# Mutating an antibody Fv against a Streptomyces GIY-YIG nuclease family protein

The target was a GIY-YIG nuclease family protein from Streptomyces, and the sequence used may represent a single domain of it.

Target sequence: MRTYVIGIEGSSLVKIGQTSVEPRERRGALQTGLPFELTLLWSVLGDYEAQLHERFAEYRVRGEWFDLSPLGDPLQVIQDAVKRLVVQSAIR

Starting Fv: VH: EVQLLESGGGLVQPGGSLRLSCAASGISISDGGYTYWVRQAPGKGLEWIGSINNSYSTSTYYADSAKGRFTISRDNSKNTLYLQMNSLRAEDTAVYYCARHSKESGYALGLWGQGTLVTVSS VL: DIQMTQSPSSLSASVGDRVTITCQASESVRKIAFAWYQQKPGKAPKLLIYRASSLQSGVPSRFSGSGSGTDFTLTISSLQPEDFATYYCQQYSALPPVSLTFGGGTKVEIK

This is the structural model for those sequences.
């Protein structure tokens, strides 16, 4: 199980999801119905989707899509959040 | 400290061109956030002119009053935005601000420059 | 496009008065995308209220914001001489916030 982050070309929107298949394959499946290009920005081993969705709930636009632009670089923001979750899991 | 500083304003004749700069310090303009150009004609309200975002490629957006005449660009190495204004008209006379959110303000424009005056006079 | 109607366009009030300024949007606006600004003559606008009701750091507690959907209000509970200024509401039509719209402004004059 992997957590992934997908962006839209030229947009601040990101999708935060989880997948049991290769993240590139998941991006490809999502791309099929869209006229704008999706980019796989990052993925990590583990299922952090629910915790990330809760953490960023205020910035949710719709569904699994978020606008994290007020927090800084969206990818850095998400990566830092996952690092904290990994540390918390290791302490338990 | 976090600051935005506009420059490049001045007196220009109708039909002329001018390039404004917005230099950022203490914050990166390449972080995926939005930065806005907002103008204010003498004695008038605030008017959005255009926006820029730069996640993976530059995206720019323009008000109808600016489309086809104004271009927003940036130089990440100088942490600076530009507003290229062409085919200037008397109604473009205004103080031009750059503005963006701050970490504390969410989407609201917590950071404003002091503005730079553009006067278009025949 | 969402239109913003700000009322009144100007007002005069005495020190100590309660002042209410309204902003009405033509369509529903998310609270997270709504803000109020103060502008004094010759100065850049200054953020007062973000998220419709959150007070910006350093802003006196006499300022408050409320509202949701299409109707938003800025209140000054006890007007002070330094509150002479023009006030603007501002919103984003959608998220991501690619474009923004300001209200027409409310000029507050102290008697």
């Amino acid at each position: 199980m992997r957590t992934y982050v997908i962006g839209i070309e030229g947009s601040s929107l990101v999708k935060i999801g989880q997948t049991s298949v290769e993240p590139r394959e998941r991006r490809g499946a999502l791309q099929t119905g869209l006229p704008f290009e999706l980019t796989l920005l990052w993925s990590v081993l583990g299922d952090y989707e629910a915790q990330l969705h809760e953490r960023f709930a205020e910035y949710r636009v719709r569904g699994e899509w978020f606008d994290l632009s007020p927090l800084g670089d969206p990818l850095q923001v998400i990566q830092d959040a996952v690092k904290r979750l990994v540390v918390q899991s290791a302490i338990r | 400290e976090v600051q935005l500083l506009e420059s490049g304003g001045g007196l220009v004749q109708p039909g002329g061109s001018l390039r404004l700069s917005c230099a950022a310090s203490g914050i990166s303009i390449s972080d995926g956030g939005y930065t806005y150009w907002v103008r204010q004609a003498p004695g008038k309200g605030l008017e959005w002119i255009g926006s820029i975002n730069n996640s993976y490629s530059t995206s720019t957006y323009y008000a109808d009053s600016a489309k086809g005449r104004f271009t927003i660009s940036r130089d990440n190495s100088k942490n600076t935005l530009y507003l290229q204004m062409n085919s200037l008209r008397a109604e473009d006379t205004a103080v031009y601000y750059c503005a963006r959110h701050s970490k504390e303000s969410g989407y609201a424009l917590g950071l404003w420059g002091q503005g730079t005056l553009v006067t278009v006079s025949s | 496009d969402i239109q913003m109607t700000q009322s009144p366009s100007s007002l005069s009030a005495s020190v100590g008065d309660r002042v209410t300024i309204t902003c009405q949007a033509s369509e529903s606006v998310r609270k997270i995308a709504f803000a109020w600004y103060q502008q004094k003559p010759g100065k850049a606008p200054k953020l007062l209220i973000y998220r419709a009701s959150s007070l910006q750091s350093g802003v006196p507690s006499r300022f408050s914001g409320s509202g949701s959907g299409t109707d938003f209000t800025l209140t000054i509970s006890s007007l002070q001489p330094e509150d002479f200024a023009t006030y603007y509401c501002q919103q984003y039509s959608a998220l991501p916030p690619v474009s923004l719209t300001f209200g027409g402004g409310t000029k507050v004059e102290i008697k």

Heavy-chain residues carry the prefix H: and light-chain residues L:, while target residues have none. Numbering runs sequentially along each chain. All structures and binding changes were computed by modelling the interface, and none was measured.

The starting site combined the Gly10–Leu13 loop, the strand residue Leu41 and the helices and loops from Glu58 to Asp73. The heavy chain met Gly10, Ser12, Leu41, Tyr59, Asp67, Pro70 and Asp73. The light chain covered Leu13 and Glu58–Val61, with a salt bridge from L:Arg51 to Glu58. This Fv served as the first lead.

## Design 1: H:Lys103→Leu and L:Leu95→Ile

Pairing H:Lys103→Leu in CDR-H3 with L:Leu95→Ile in CDR-L3 made predicted binding much weaker. H:Lys103 had only grazed Pro70 and Leu71, while L:Leu95 had packed against Val61. Isoleucine branches closer to the backbone and may have fitted that spot poorly, but the variant had no reliable pose to test this against. Neither mutation was kept.

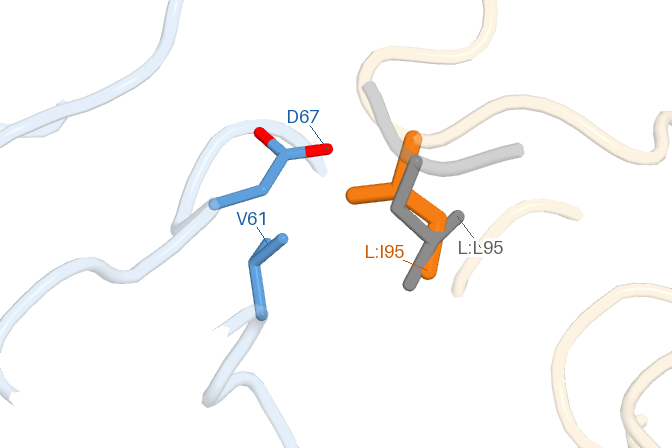
L:Leu95→Ile near Val61 and Asp67, with the old side chain gray, the new one orange and target residues blue. Only one of the repeated predictions is pictured each time, with dashes for its possible hydrogen bonds; the text counts only contacts that most of the models share.

## Design 2: H:Tyr56→Glu

H:Tyr56→Glu, in CDR-H2, was predicted to be severely damaging. The tyrosine had rested on Leu41, and with glutamate the Fv could not be placed with confidence. A carboxylate is probably a poor substitute for an aromatic ring beside a nonpolar side chain. The starting Fv remained the current lead.

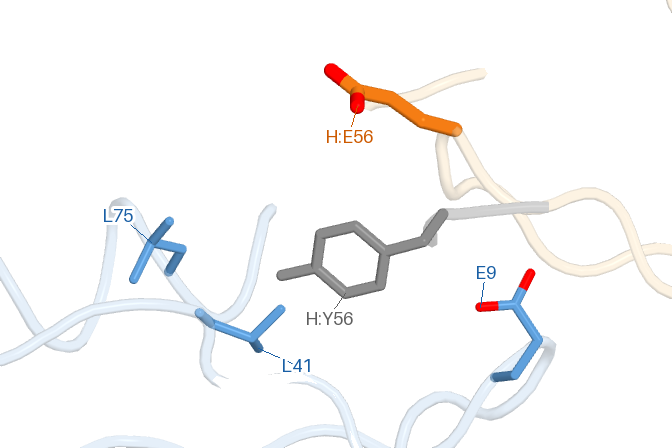
H:Tyr56→Glu overlaid on the earlier pose, with Glu9, Leu41 and Leu75.

## Design 3: H:Gly33→Tyr and H:Tyr34→Leu

The CDR-H1 mutations H:Gly33→Tyr and H:Tyr34→Leu were predicted to be advantageous. Where glycine had brushed Ser69, H:Tyr33 lay across Pro70, Leu71 and Gly72. Position H:34 gave up its packing and hydrogen bond with Ser12 and settled against Ser69.

Elsewhere, H:Tyr56 reached Leu75 and H:Tyr61 met Gly10 and Ser11. H:His101 left Pro70, and the hydrogen bonds from H:Asp31 and L:Arg30 to the backbones of Asp73 and Arg60 disappeared. The new packing apparently outweighed these losses, although neither mutation could be credited alone. This became the current lead.

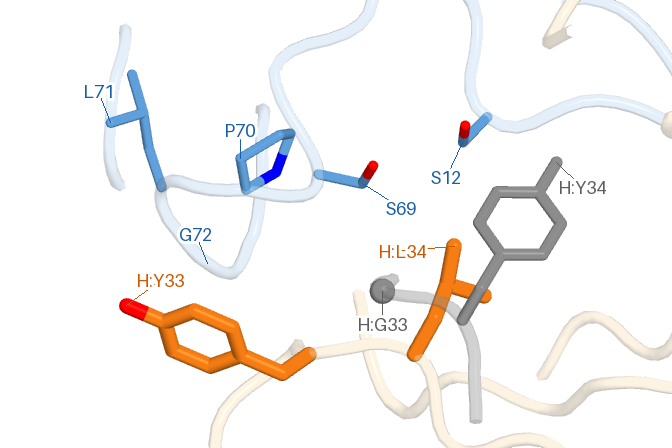
H:Gly33→Tyr and H:Tyr34→Leu with Ser12 and Ser69–Gly72.

## Design 4: H:Ser55→Glu and H:Tyr56→Met

Predicted binding was far weaker with H:Ser55→Glu and H:Tyr56→Met in CDR-H2. In the lead, the serine sat against Asp73 and the tyrosine against Leu41 and Leu75. No dependable pose emerged for the variant. Glutamate may have been repelled by Asp73, and flexible methionine may have replaced the ring poorly. Both were dropped.

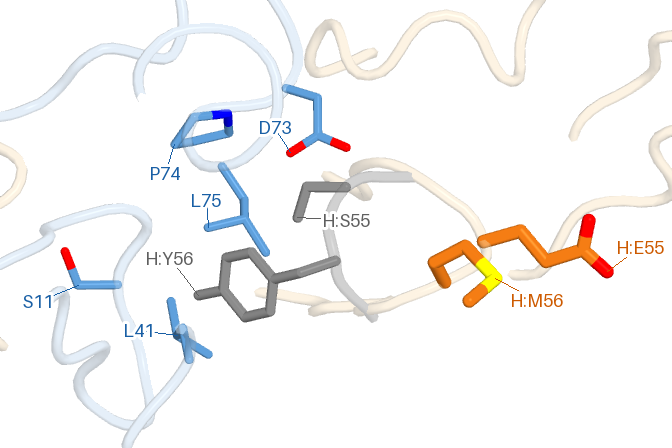
H:Ser55→Glu and H:Tyr56→Met overlaid on the earlier pose, with Ser11, Leu41 and Asp73–Leu75.

## Design 5: H:Asp31→His and L:Arg30→Gln

H:Asp31→His in CDR-H1 and L:Arg30→Gln in CDR-L1 were together predicted to be highly damaging. Both original residues were peripheral, the aspartate skimming Gly72 and Asp73 and the arginine skimming Tyr59–Val61. Such light contacts did not explain the loss, and the variant's placement was uncertain. The lead was unchanged.

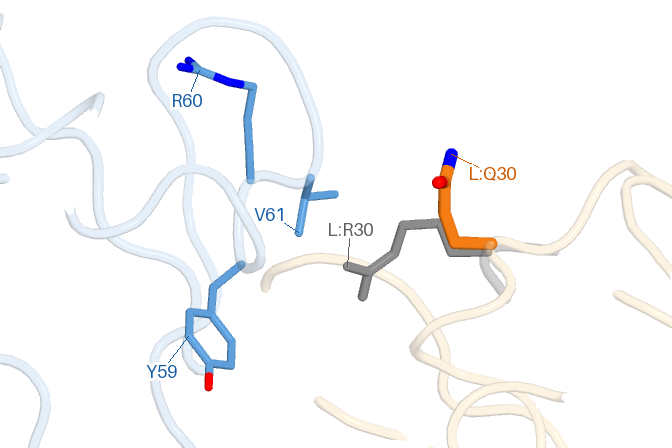
L:Arg30→Gln overlaid on the earlier pose, with Tyr59, Arg60 and Val61.

## Design 6: H:Gly106→Ala and H:Gly110→Ala

With H:Gly106→Ala and H:Gly110→Ala in CDR-H3, predicted binding was stronger. H:Ala106 packed on Pro70, which glycine had scarcely reached, while position H:110 had no persistent target contact before or after. H:His101 gained Ser69 and H:Lys103 gained Leu71, though H:Tyr107 lost Tyr59.

A methyl group suits the nonpolar face of a proline, and replacing glycines can also stiffen a loop. Either effect may have contributed. Both alanines entered the current lead.

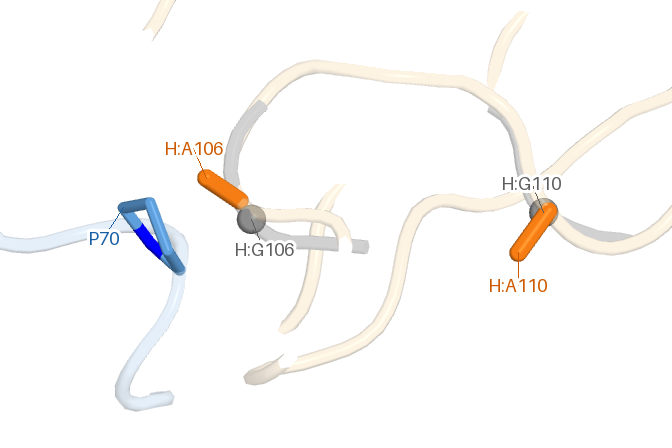
H:Gly106→Ala and H:Gly110→Ala, shown with Pro70.

## Design 7: H:Gly32→Lys and L:Ala94→Gly

Combining H:Gly32→Lys in CDR-H1 with L:Ala94→Gly in CDR-L3 gave weaker predicted binding. Lysine turned a glancing contact with Gly72 and Asp73 into packing, and H:Tyr61 gained a hydrogen bond to the Ser12 backbone. L:Gly94 kept the backbone hydrogen bond to Ser11 but lost alanine's packing on Leu13 and Asp67.

L:Pro96 also came away from Ser11 and Phe36, and L:Val98 from Ser11. Removing the methyl may have loosened CDR-L3, though the lysine's part was not isolated. The pair was discarded.

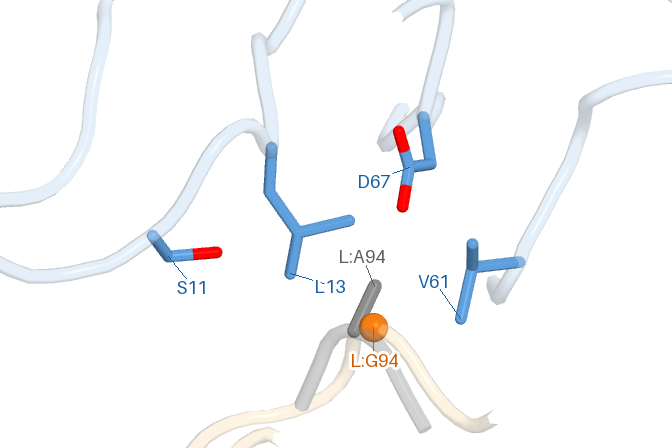
L:Ala94→Gly with Ser11, Leu13, Val61 and Asp67.

## Design 8: H:Tyr107→Met and L:Leu95→Lys

H:Tyr107→Met in CDR-H3 with L:Leu95→Lys in CDR-L3 was predicted to be very damaging. The tyrosine had packed on Asp67 and Pro70 and hydrogen-bonded to the Asp67 backbone, while the leucine had covered Val61. Methionine offers neither ring nor hydroxyl, and lysine would bring charge to a nonpolar contact. Without a trustworthy pose, both explanations stayed tentative. The lead stood.

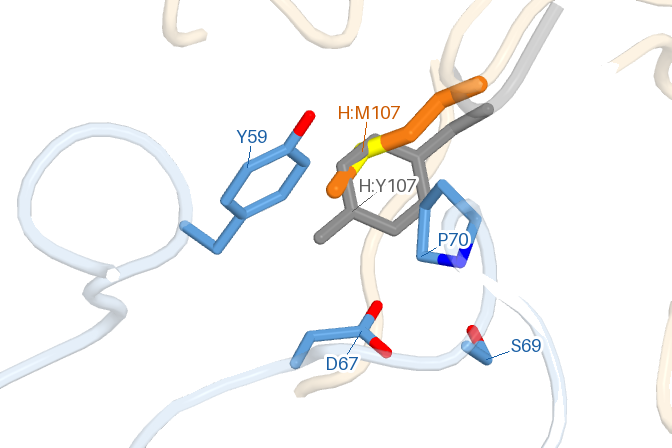
H:Tyr107→Met with Tyr59, Asp67, Ser69 and Pro70.

## Design 9: H:Lys103→Leu

On its own, H:Lys103→Leu in CDR-H3 was predicted to be advantageous. Both residues packed on Leu71, and H:His101 switched from Ser69 to Pro70. Leucine probably made the better partner by offering a hydrophobic surface with no charge to desolvate.

The same mutation had appeared in Design 1, which cast suspicion on L:Leu95→Ile there, although the background had since changed. H:Leu103 joined the current lead.

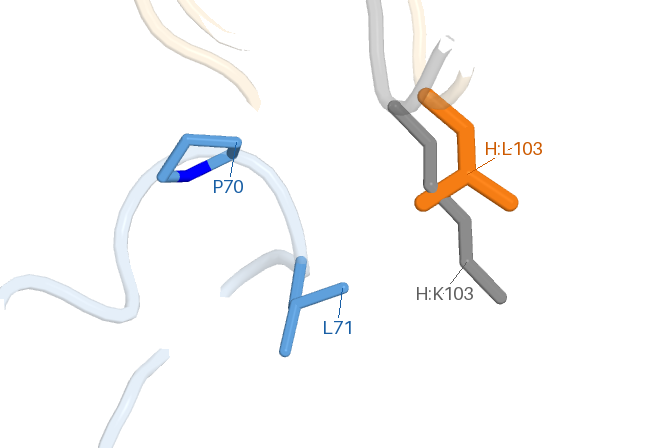
H:Lys103→Leu with Pro70 and Leu71.

## Design 10: H:Leu103→Ser and L:Arg51→Leu

Much weaker binding was predicted for H:Leu103→Ser in CDR-H3 together with L:Arg51→Leu in CDR-L2. The leucine had packed on Leu71 and the arginine had formed the salt bridge with Glu58. The variant found no convincing pose. Serine was probably too short to cover Leu71, and leucine could not pair with a carboxylate, but their costs could not be separated. Neither was retained.

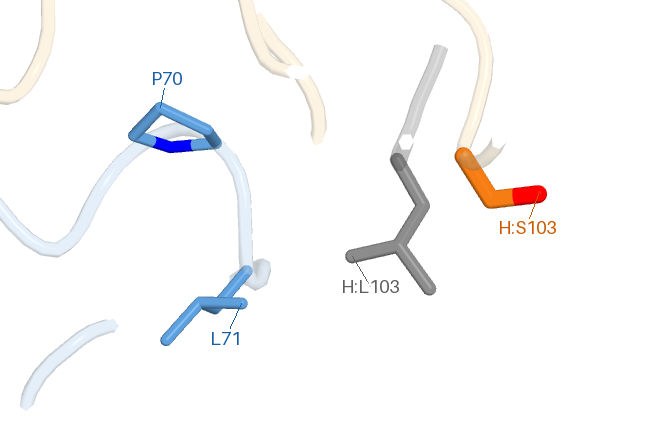
H:Leu103→Ser overlaid on the earlier pose, with Pro70 and Leu71.

## Design 11: H:Tyr33→Asp and H:Asn53→Thr

H:Tyr33→Asp in CDR-H1 and H:Asn53→Thr in CDR-H2 yielded stronger predicted binding. The tyrosine's packing on Leu71 and Gly72 vanished, and aspartate made no lasting target contact. Threonine lightly touched Ser69, whereas asparagine had held no stable contact. H:Leu34 extended its packing to Pro70.

The contacts explained this only partly. Removing the ring may have let H:Leu34 seat better, and the ring itself appeared dispensable in this background. Both mutations passed into the current lead.

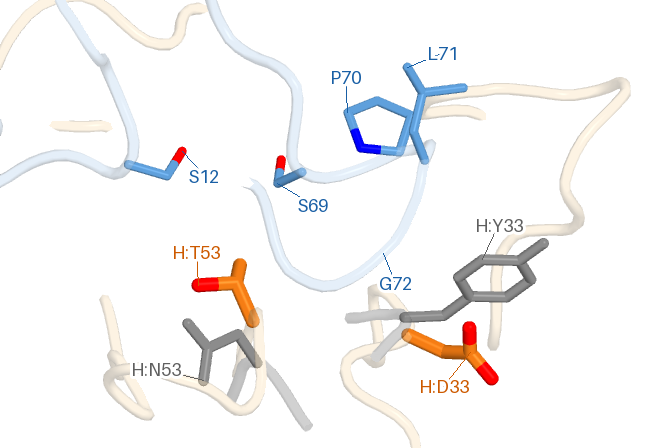
H:Tyr33→Asp and H:Asn53→Thr with Ser12 and Ser69–Gly72.

## Design 12: H:Leu34→Val and L:Leu95→Asn

The pairing of H:Leu34→Val in CDR-H1 and L:Leu95→Asn in CDR-L3 was predicted to be damaging. The shorter valine lost Pro70 and only brushed Ser69. Polar asparagine merely skirted Leu13 and Val61, where leucine had packed on Val61.

L:Tyr92 gained a hydrogen bond to Asp67 as H:Tyr107 lost one, and L:Val98 formed a backbone hydrogen bond with Gly10. These additions apparently did not make up for the lost leucine packing. The lead was kept.

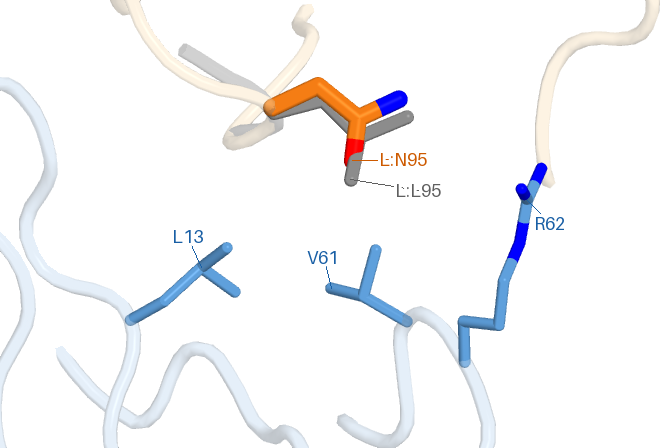
L:Leu95→Asn with Leu13, Val61 and Arg62.

## Design 13: L:Pro96→Lys and L:Val98→Ala

For L:Pro96→Lys and L:Val98→Ala in CDR-L3, predicted binding was considerably weaker. Proline had packed on Gly10, Ser11 and Phe36, and valine on Ser11, but neither replacement stayed in contact. L:Ala94 lost its hydrogen bond to Ser11, H:Tyr61 left Ser11 and H:Leu34 left Pro70. The rigid proline and bulkier valine may have shaped the loop as well as supplying surface. Both mutations were set aside.

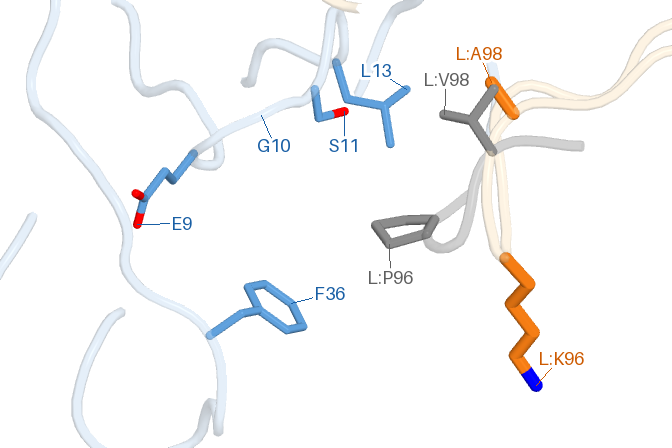
L:Pro96→Lys and L:Val98→Ala with Glu9–Ser11, Leu13 and Phe36.

## Design 14: H:Leu34→Val and H:Tyr56→Phe

H:Leu34→Val in CDR-H1 plus H:Tyr56→Phe in CDR-H2 was predicted to be strongly damaging. Valine again lost Pro70 and barely reached Ser69. Phenylalanine kept the tyrosine's packing on Leu41 and Pro74 and added Gly7, Ser12 and Val14.

This broader contact did not rescue the pair. The shortened side chain at H:34 may have contributed, but the contacts did not account for so large a drop. The lead remained in place.

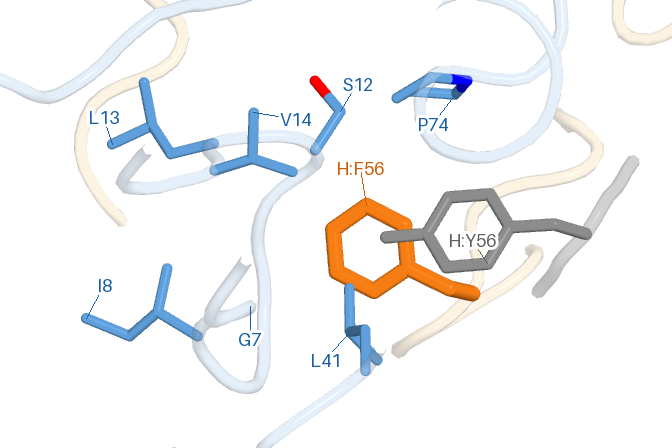
H:Tyr56→Phe with the old binder overlaid on the new pose, showing Gly7, Ile8, Ser12–Val14, Leu41 and Pro74.

## Design 15: H:Leu34→Tyr and H:Tyr56→Met

With H:Leu34→Tyr in CDR-H1 and H:Tyr56→Met in CDR-H2, predicted binding was far weaker. The restored H:Tyr34 regained its packing and hydrogen bond with Ser12 and kept Ser69, but lost Pro70. Methionine held Leu41 without reaching Pro74, and L:Pro96 lost Phe36. The Ser12 bond seemed poor compensation for the nonpolar packing given up. Neither mutation was adopted.

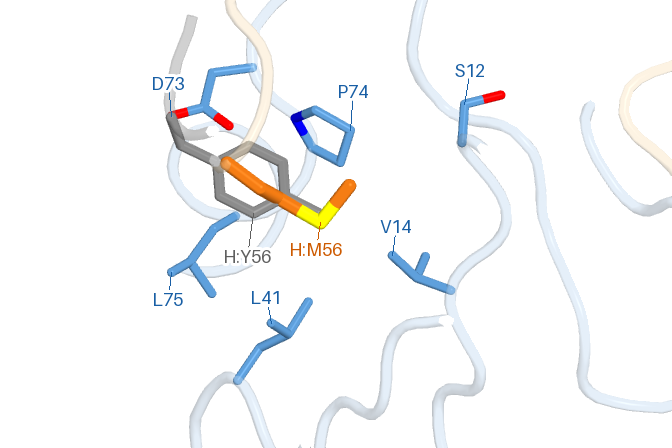
H:Tyr56→Met with Ser12, Val14, Leu41 and Asp73–Leu75.

## The final lead

Design 11 was the best overall, with a confidently modelled interface and much stronger predicted binding than the start. It carried H:Gly33→Asp, H:Tyr34→Leu, H:Asn53→Thr, H:Lys103→Leu, H:Gly106→Ala and H:Gly110→Ala, with the light chain unchanged.

Final Fv: VH: EVQLLESGGGLVQPGGSLRLSCAASGISISDGDLTYWVRQAPGKGLEWIGSITNSYSTSTYYADSAKGRFTISRDNSKNTLYLQMNSLRAEDTAVYYCARHSLESAYALALWGQGTLVTVSS VL: DIQMTQSPSSLSASVGDRVTITCQASESVRKIAFAWYQQKPGKAPKLLIYRASSLQSGVPSRFSGSGSGTDFTLTISSLQPEDFATYYCQQYSALPPVSLTFGGGTKVEIK

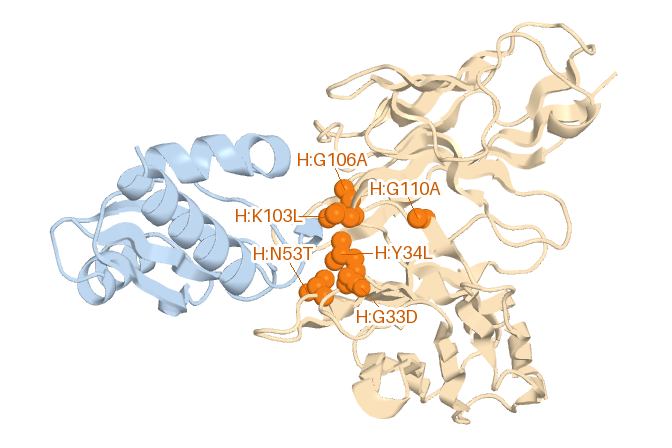
The final complex, with the target pale blue, the binder pale orange and side chains that differ from the start as orange spheres.

## What this target wants from a binder

The predictions favored nonpolar packing around Pro70 and Leu71. H:Leu34, H:His101, H:Ala106 and H:Tyr107 converged on the proline, with H:Tyr107 also hydrogen-bonding to Asp67, and leucine outperformed lysine at H:103 beside Leu71. Tyrosine was preferred at H:56 against Leu41 and Pro74, since every design replacing it had much weaker predicted binding.

On the light chain, the favored arrangement kept a positive L:Arg51 opposite Glu58, hydrophobic L:Ile32 against Glu58 and Tyr59, and leucine at L:95 against Val61. Compact, nonpolar L:Ala94, L:Pro96 and L:Val98 held the Gly10–Leu13 loop, assisted by H:Tyr61.

The predictions argued against charge at H:56 and, less directly, against shortening H:Leu34, making L:95 polar or disturbing the CDR-L3 residues around Ser11. Only H:Tyr56→Glu and H:Lys103→Leu were tested singly, so the other preferences rested on paired mutations and modelled contacts.